User: A phenylalanine at the end of a helix stands out at this site on the NUMOD4 motif-containing HNH endonuclease from Enterobacterales.

The target sequence is MIEVWVDIEGIPFYQVSNKGNFRSITREVTVTSTRQRPYKKIINGTSVKPFKCKSTGYLQIKVYGKKYSAHRIVAKAFCTGFCDGLVVNHKNGRRDDNRADNLEWVSHSENSKHGYKQNGRIPISLGKFSGDHPASKAVILLT

The starting minibinder is MSRREARRQFRRLRRALRRLSRDPRYSRETRKAARLIVRAARAYRREKAGDGGASVRDFIRETRSGSQSEFLKSSLSLLLENPDIAREIRAILQ

Predicted starting complex, target first:
Amino acid sequence: MIEVWVDIEGIPFYQVSNKGNFRSITREVTVTSTRQRPYKKIINGTSVKPFKCKSTGYLQIKVYGKKYSAHRIVAKAFCTGFCDGLVVNHKNGRRDDNRADNLEWVSHSENSKHGYKQNGRIPISLGKFSGDHPASKAVILLT
Amino acid sequence: MSRREARRQFRRLRRALRRLSRDPRYSRETRKAARLIVRAARAYRREKAGDGGASVRDFIRETRSGSQSEFLKSSLSLLLENPDIAREIRAILQ
Repeated sequence: MIEVWVDIEGIPFYQVSNKGNFRSITREVTVTSTRQRPYKKIINGTSVKPFKCKSTGYLQIKVYGKKYSAHRIVAKAFCTGFCDGLVVNHKNGRRDDNRADNLEWVSHSENSKHGYKQNGRIPISLGKFSGDHPASKAVILLT
Repeated sequence: MSRREARRQFRRLRRALRRLSRDPRYSRETRKAARLIVRAARAYRREKAGDGGASVRDFIRETRSGSQSEFLKSSLSLLLENPDIAREIRAILQ
């Protein structure tokens, strides 16, 4: 399977792949100071390793001081069918498997059904955004 | 097919799709699909660098079958639903 890299919309100098990998690109920046003449510096691109949220099992990245849901970045880049209000389902139930082919945009109702089917029983409120549920507040992050 | 000819065909494909990806007459999803296929064609060429026979026809066939990935298959299918785009791709294959 070929690895395809694309720029991340809204995050300059960072890219995401269909395999769920992240990187920054090599770039030139101008370093400015009030004390001395500006100079140019090359910043080498590096791989960016997502970290796992222990409570949810989802991967996150931190770029420019802000945390992002890794699976949403991958899905926005590679999956069709995005609409405001949709969430990302992991088809195989593994929340840290962010290959684009394992991701799909679903409604909260459909996500509850998939999660129930893949990950066992999830009791409580189904298919709704509750403003009070911590997971629902954290799910929709890319603006 | 020679390496030079294959390289030329891939350049034509990428150039055409880049132009389409900037054309506001197409939907946002169609333009995104074009950008993804451009990136995929470039990655395919790099992976097949030791294979002088890798052609645009091979790339399209493998992409349509889903053997590379489902997201690329979906992207290419979306592009081919547009008759103008399908004609342009078909012309490159000749």

How do they meet?

Reply: All structures and outcomes here are computational predictions, with nothing measured. The binder's second helix lies along the target's N-terminal stretch and against target Phe78. Binder Phe71, early in the fourth helix, touches target Val4, Asn18 and Phe78. Each candidate carries replacements in the binder and is compared with the parent, the best design so far.

User: What does K32Q+Y44E do? Lys32 hydrogen-bonds to the backbone of target Lys76, and Tyr44 rests on target Ile2.

Reply: The candidate ranks far worse, with no reliable placement on the target. Glutamine may lack lysine's reach, or glutamate may suit the hydrophobic isoleucine poorly.

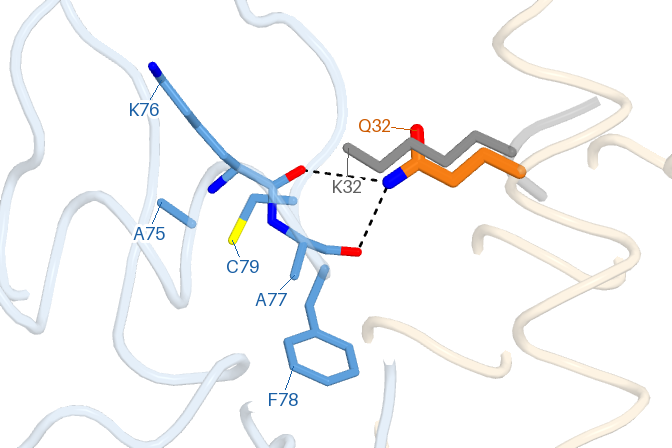
K32Q near target Lys76, Ala77 and Phe78, with the old side chain gray, the new one orange and target residues blue. Only one of the repeated predictions is pictured each time, with dashes for its possible hydrogen bonds; the text counts only contacts that most of the models share.

User: And K32G+R39K? Besides that Lys32 bond, this involves Arg39, which bonds to the backbone of target Trp5, touches target Val6 and forms a salt bridge with target Asp7.

Reply: Computed binding drops sharply, and the pose is uncertain. Glycine removes the bonding side chain and tends to loosen helices, though the lysine could also contribute.

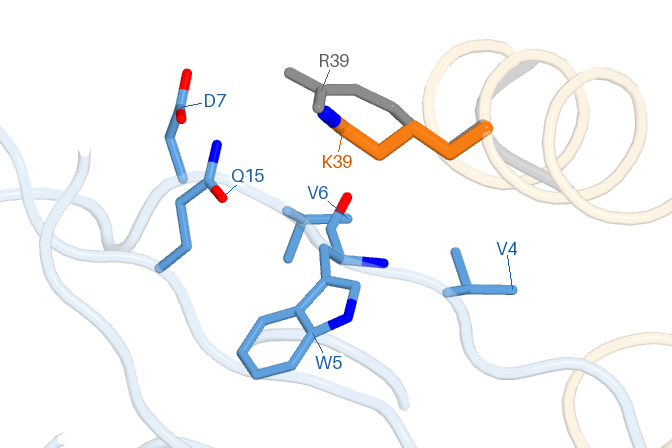
R39K overlaid on the parent's pose, near target Trp5, Val6 and Asp7.

User: What about S67E+K73R? Neither Ser67, in a loop, nor Lys73, in the fourth helix, touches the target consistently.

Reply: It outperforms the parent in silico and takes its place. The new residues make no lasting target contact either, so the contacts don't explain the gain.

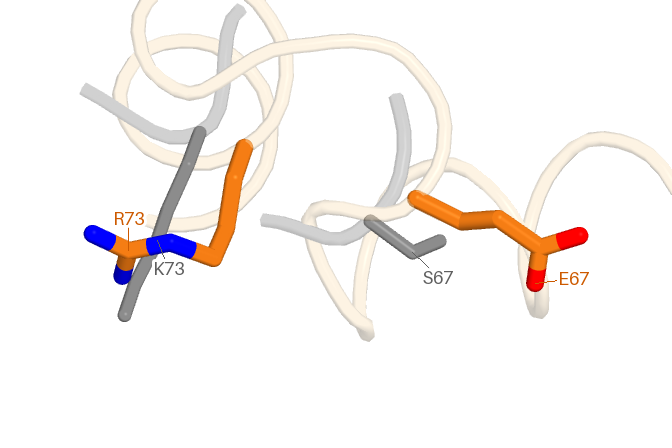
S67E+K73R, with no target residue close enough to show.

User: How does S69K+L72I fare? Ser69 now grazes target Met1 and Asp101, while Leu72 leans on target Ile2.

Reply: By the model, it is much less likely to bind, and no clear pose emerges. Lysine may crowd this junction, or isoleucine's branch near the backbone may spoil leucine's fit.

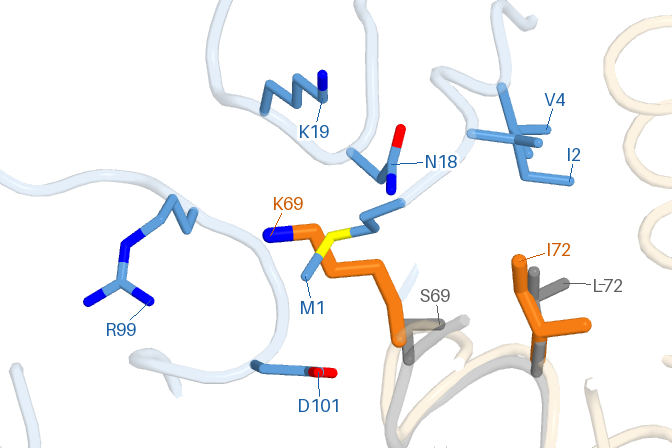
S69K+L72I overlaid on the parent's pose, near target Met1, Ile2 and Asp101.

User: What happens with A43K? Ala43 sits against target Ile2.

Reply: It ranks far worse, without a dependable pose. A long, positively charged side chain probably fits badly where a methyl group meets a hydrophobic neighbor.

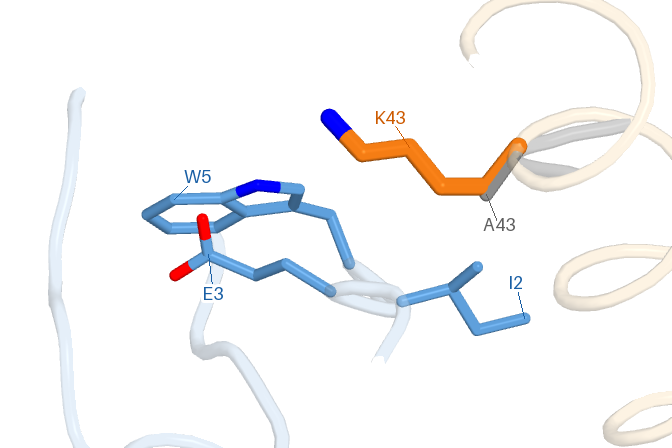
A43K overlaid on the parent's pose, near target Ile2, Glu3 and Trp5.

User: And A40L? Ala40 only brushes target Ile2 and Val4.

Reply: Computed binding falls steeply. Leucine packs against both, but the binder shifts. Its Leu72 leaves target Ile2, and its Phe71 trades target Val4 and Asn18 for Cys79 and Thr80. The added bulk seems to displace the fourth helix.

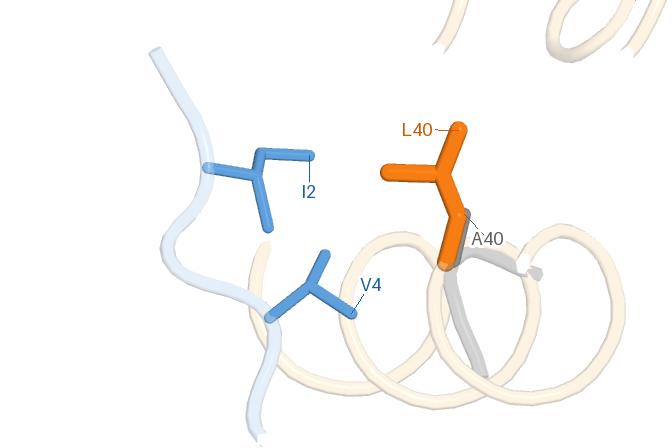
A40L near target Ile2 and Val4, with the old binder overlaid on the new pose.

User: What of Y44M+L72W? Both old residues meet target Ile2, Tyr44 now only faintly.

Reply: This candidate underperforms badly in silico and has no convincing pose. Tryptophan may be too large for leucine's space, although the methionine's effect can't be separated out.

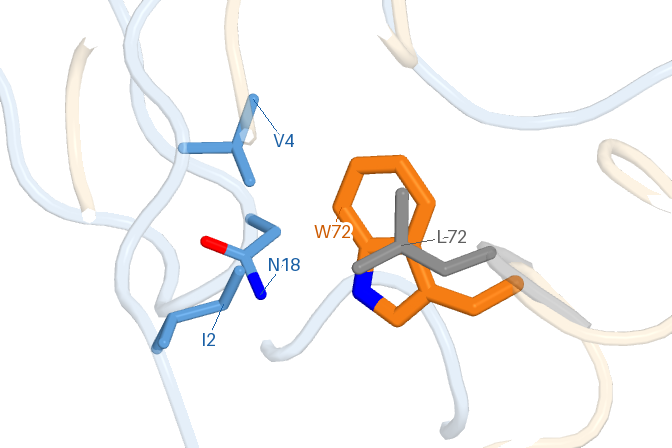
L72W overlaid on the parent's pose, near target Ile2, Val4 and Asn18.

User: How about A43V+Y44Q, at the two neighbors that touch target Ile2?

Reply: The model finds it far less likely to bind and cannot place it reliably. Valine is less comfortable in a helix than alanine, and glutamine gives up an aromatic surface. Either could matter.

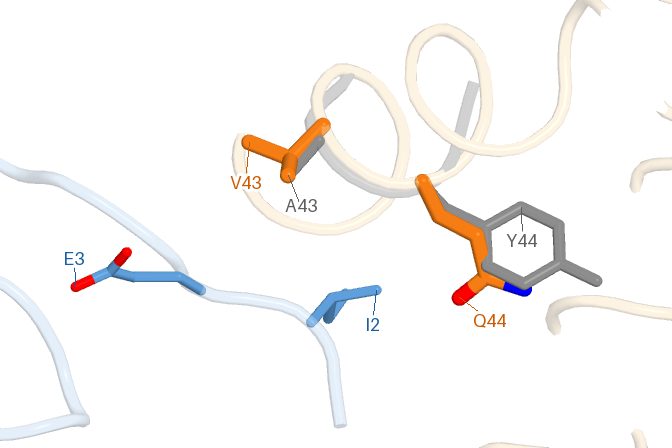
A43V+Y44Q overlaid on the parent's pose, near target Ile2 and Glu3.

User: What does R39M+A40V give? Arg39 engages target Trp5, Val6 and Asp7, and Ala40 skims target Ile2 and Val4.

Reply: A much worse ranking. Met39 only grazes target Val4 and Trp5, while Val40 presses on target Val4. The pose moves and binder Glu70 gains a salt bridge to target Lys91, but binder Phe71 loses target Val4 and binder Leu72 loses target Ile2. The resemblance to A40L suggests crowding at position 40.

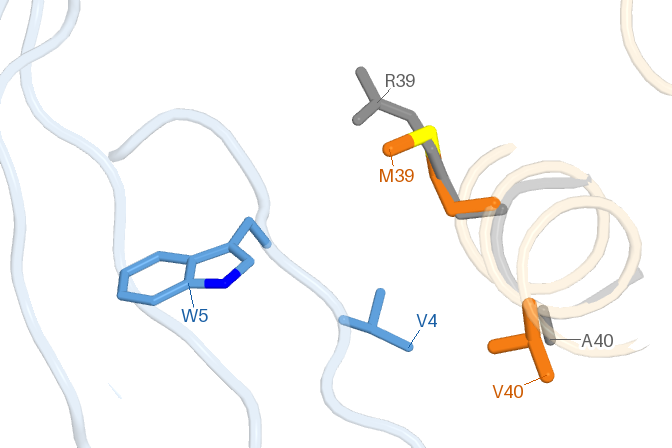
R39M+A40V near target Val4 and Trp5, with the old binder overlaid on the new pose.

User: And Y44R+Q68W? Tyr44 lightly touches target Ile2, while Gln68 lies against it and hydrogen-bonds to its backbone.

Reply: Computed binding goes far down, leaving the pose unresolved. A new charge and a bulky ring around the same isoleucine may be hard to accommodate.

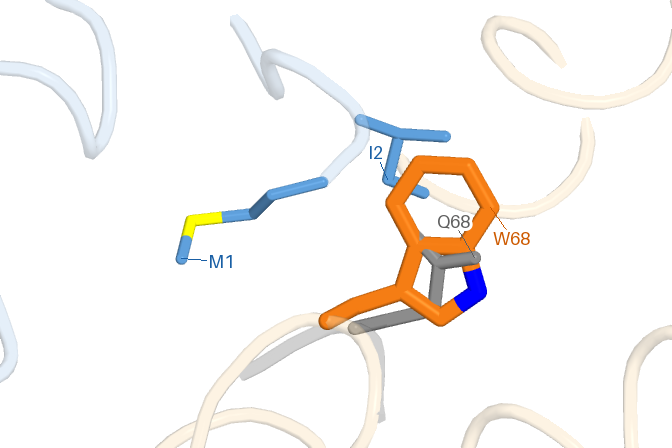
Q68W overlaid on the parent's pose, near target Met1 and Ile2.

User: What about A40F+E47H? Both old residues are in slight contact with target Ile2, and Ala40 with target Val4 too.

Reply: It ranks far below the parent. Phe40 packs against both target residues and His47 against Ile2. However, binder Leu72 loses target Ile2, and binder Phe71 loses target Val4 and its backbone bond to target Asp101. Again, a larger residue 40 appears to compete with the fourth helix.

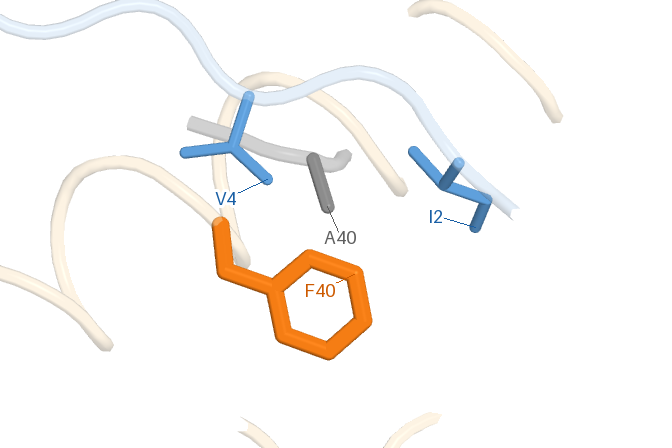
A40F beside target Ile2 and Val4.

User: How does R39A do? Arg39 has that hydrogen bond, packing contact and salt bridge along target Trp5 to Asp7.

Reply: It is more likely to bind, by the model, and becomes the parent. Alanine merely brushes target Val4, Trp5 and Val6, so the arginine's polar bonds are dispensable. Perhaps a small, helix-favoring residue sits more easily against this strand, but the contacts alone don't explain the gain.

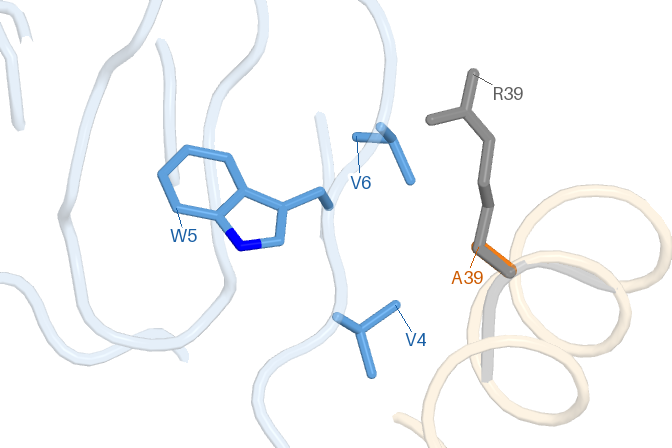
R39A near target Val4, Trp5 and Val6, with the old binder overlaid on the new pose.

User: And L36Q? Leu36 rests on target Phe78.

Reply: It underperforms heavily in silico. Glutamine bonds to the backbone of target Ala77 instead, and the binder shifts. That bond is probably a poor exchange for hydrophobic cover over the ring.

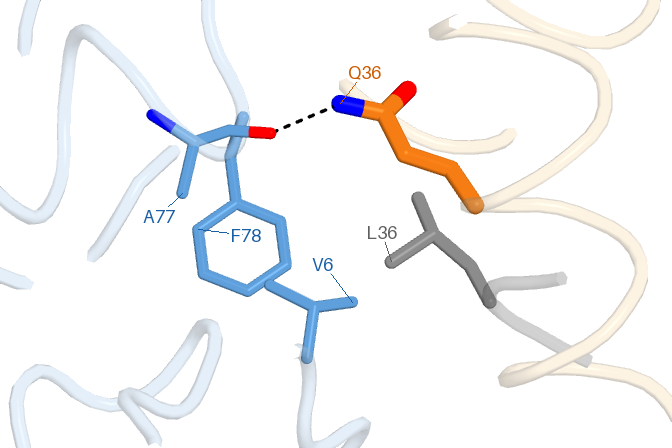
L36Q near target Val6, Ala77 and Phe78.

User: What happens with L36I+L72P? These leucines touch target Phe78 and Ile2, respectively.

Reply: Computed binding is far lower. Ile36 still reaches target Phe78, but Pro72 makes no consistent contact. The pose changes, and binder Glu70 and Phe71 lose their backbone bonds to target Asp101. Proline may distort the start of the helix, though it isn't tested alone.

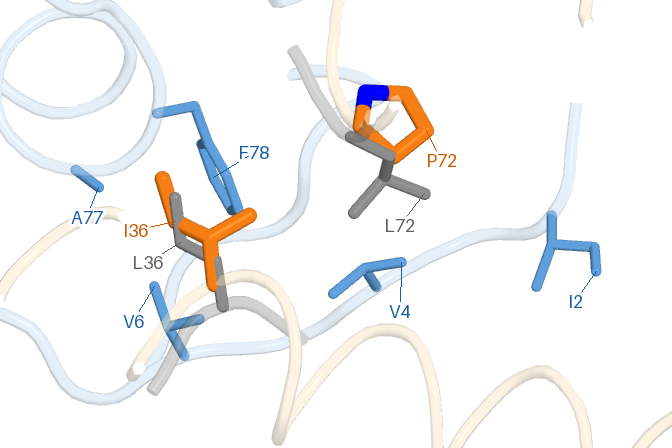
L36I+L72P near target Ile2, Val4 and Phe78.

User: What about Q68Y+F71Y? Gln68 bonds to target Ile2. Phe71 touches target Val4, Asn18 and Phe78, and its backbone bonds to target Asp101.

Reply: The candidate ranks much worse. Tyr68 touches target Ile2 without the bond. In a shifted pose, Tyr71 contacts target Phe78, Cys79 and Ala100 and bonds to the backbone of target Leu103. Its hydroxyl may draw the ring out of its former seat.

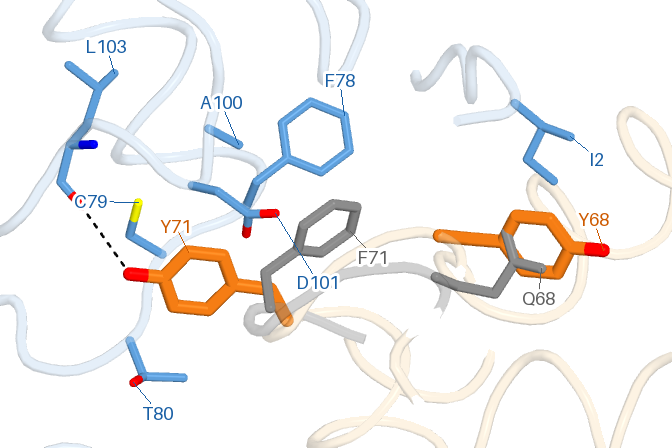
Q68Y+F71Y near target Ile2, Phe78, Ala100 and Leu103.

User: And Q68R+F71L, replacing those same partners of target Ile2 and the Phe78 pocket?

Reply: It is far less likely to bind, by the model, with no trustworthy pose. Leucine may underfill the space the ring occupies, though the arginine could share responsibility.

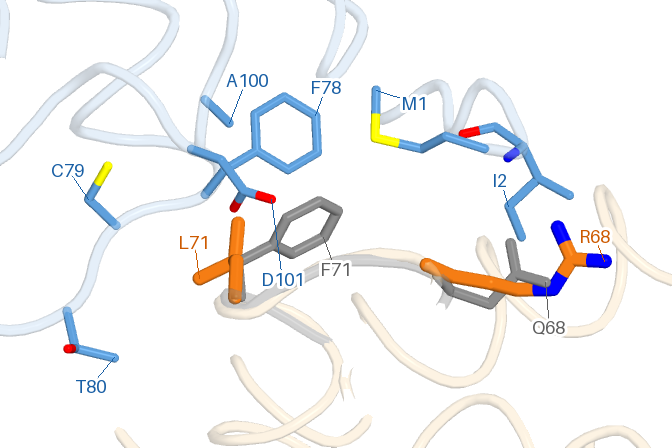
Q68R+F71L overlaid on the parent's pose, near target Ile2, Phe78 and Asp101.

User: What does E70Q change? Glu70 bonds through its backbone to target Asp101.

Reply: Computed binding stays about level, and the parent is kept. Glutamine makes the same bond, which presumably needs no charge on the side chain.

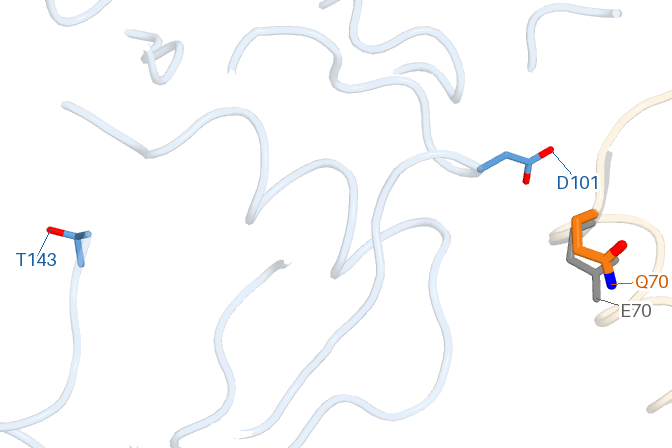
E70Q with target Asp101 and Thr143.

User: How does S69E+F71W fare? Ser69 brushes target Met1 and Asp101, and Phe71 sits among target Val4, Asn18 and Phe78.

Reply: It ranks better and is the new parent. Trp71 keeps the phenylalanine's contacts, including the backbone bond, and adds target Ala100. Glu69 packs against target Met1 and Asp101, despite the aspartate's like charge, and hydrogen-bonds to target Asn18. Binder Ala40 settles on target Val4, while binder Gln68 lets go of target Ile2. A fuller pocket and the new bond may both help, but neither replacement is isolated.

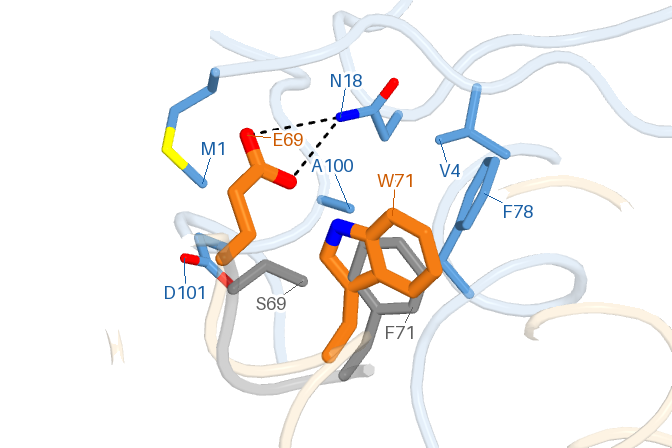
S69E+F71W among target Met1, Val4, Asn18, Phe78, Ala100 and Asp101.

User: And A43N+E81L? Ala43 now lies against target Val4, and Glu81 has no regular target contact.

Reply: It ranks about the same, so the parent stays. Asn43 touches target Ile2 and bonds to the backbones of target Ile2 and Glu3, while Leu81 reaches target His133. The pose shifts and binder Ala40 loses target Val4, so gains and losses may cancel.

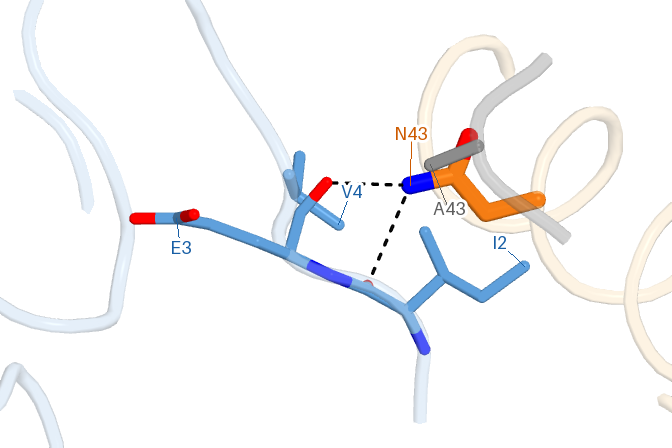
A43N near target Ile2, Glu3 and Val4.

User: Which design comes out on top, and what does this target want?

Reply: The best carries R39A+S67E+S69E+F71W+K73R and ranks far above the start, with a confidently predicted interface.

Its sequence is MSRREARRQFRRLRRALRRLSRDPRYSRETRKAARLIVAAARAYRREKAGDGGASVRDFIRETRSGEQEEWLRSSLSLLLENPDIAREIRAILQ

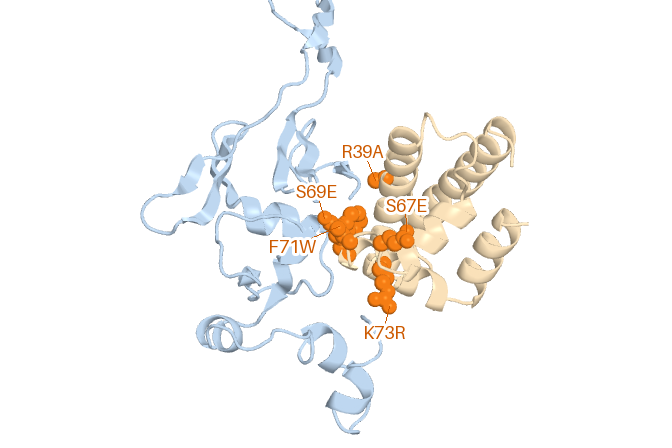
The final complex, with the target pale blue, the binder pale orange and side chains that differ from the start as orange spheres.

The predictions favor a hydrophobic center, with binder Leu36 on target Phe78 and a large aromatic at 71, best seen as tryptophan alongside Glu69, among target Val4, Asn18, Phe78 and Ala100. Alanines at binder positions 39, 40 and 43 appear to let the helix lie close to the target's N-terminal stretch, though 43 tolerates asparagine in one pairing.

Polar contacts surround this center. Binder Lys32 bonds to the backbones of target Lys76 and Cys79, binder Arg28 pairs with target Glu9, and binder Glu69 bonds to target Asn18. The backbone at binder positions 70 and 71 holds target Asp101, with glutamate or glutamine serving at 70.

The predictions disfavor bulk at 40, glutamine at 36 and lysine at 43. Lys32, Tyr44, Gln68 and Leu72 are safest kept, though they only ever change in pairs. Above all, the model disfavors added contacts that unseat the start of the binder's fourth helix.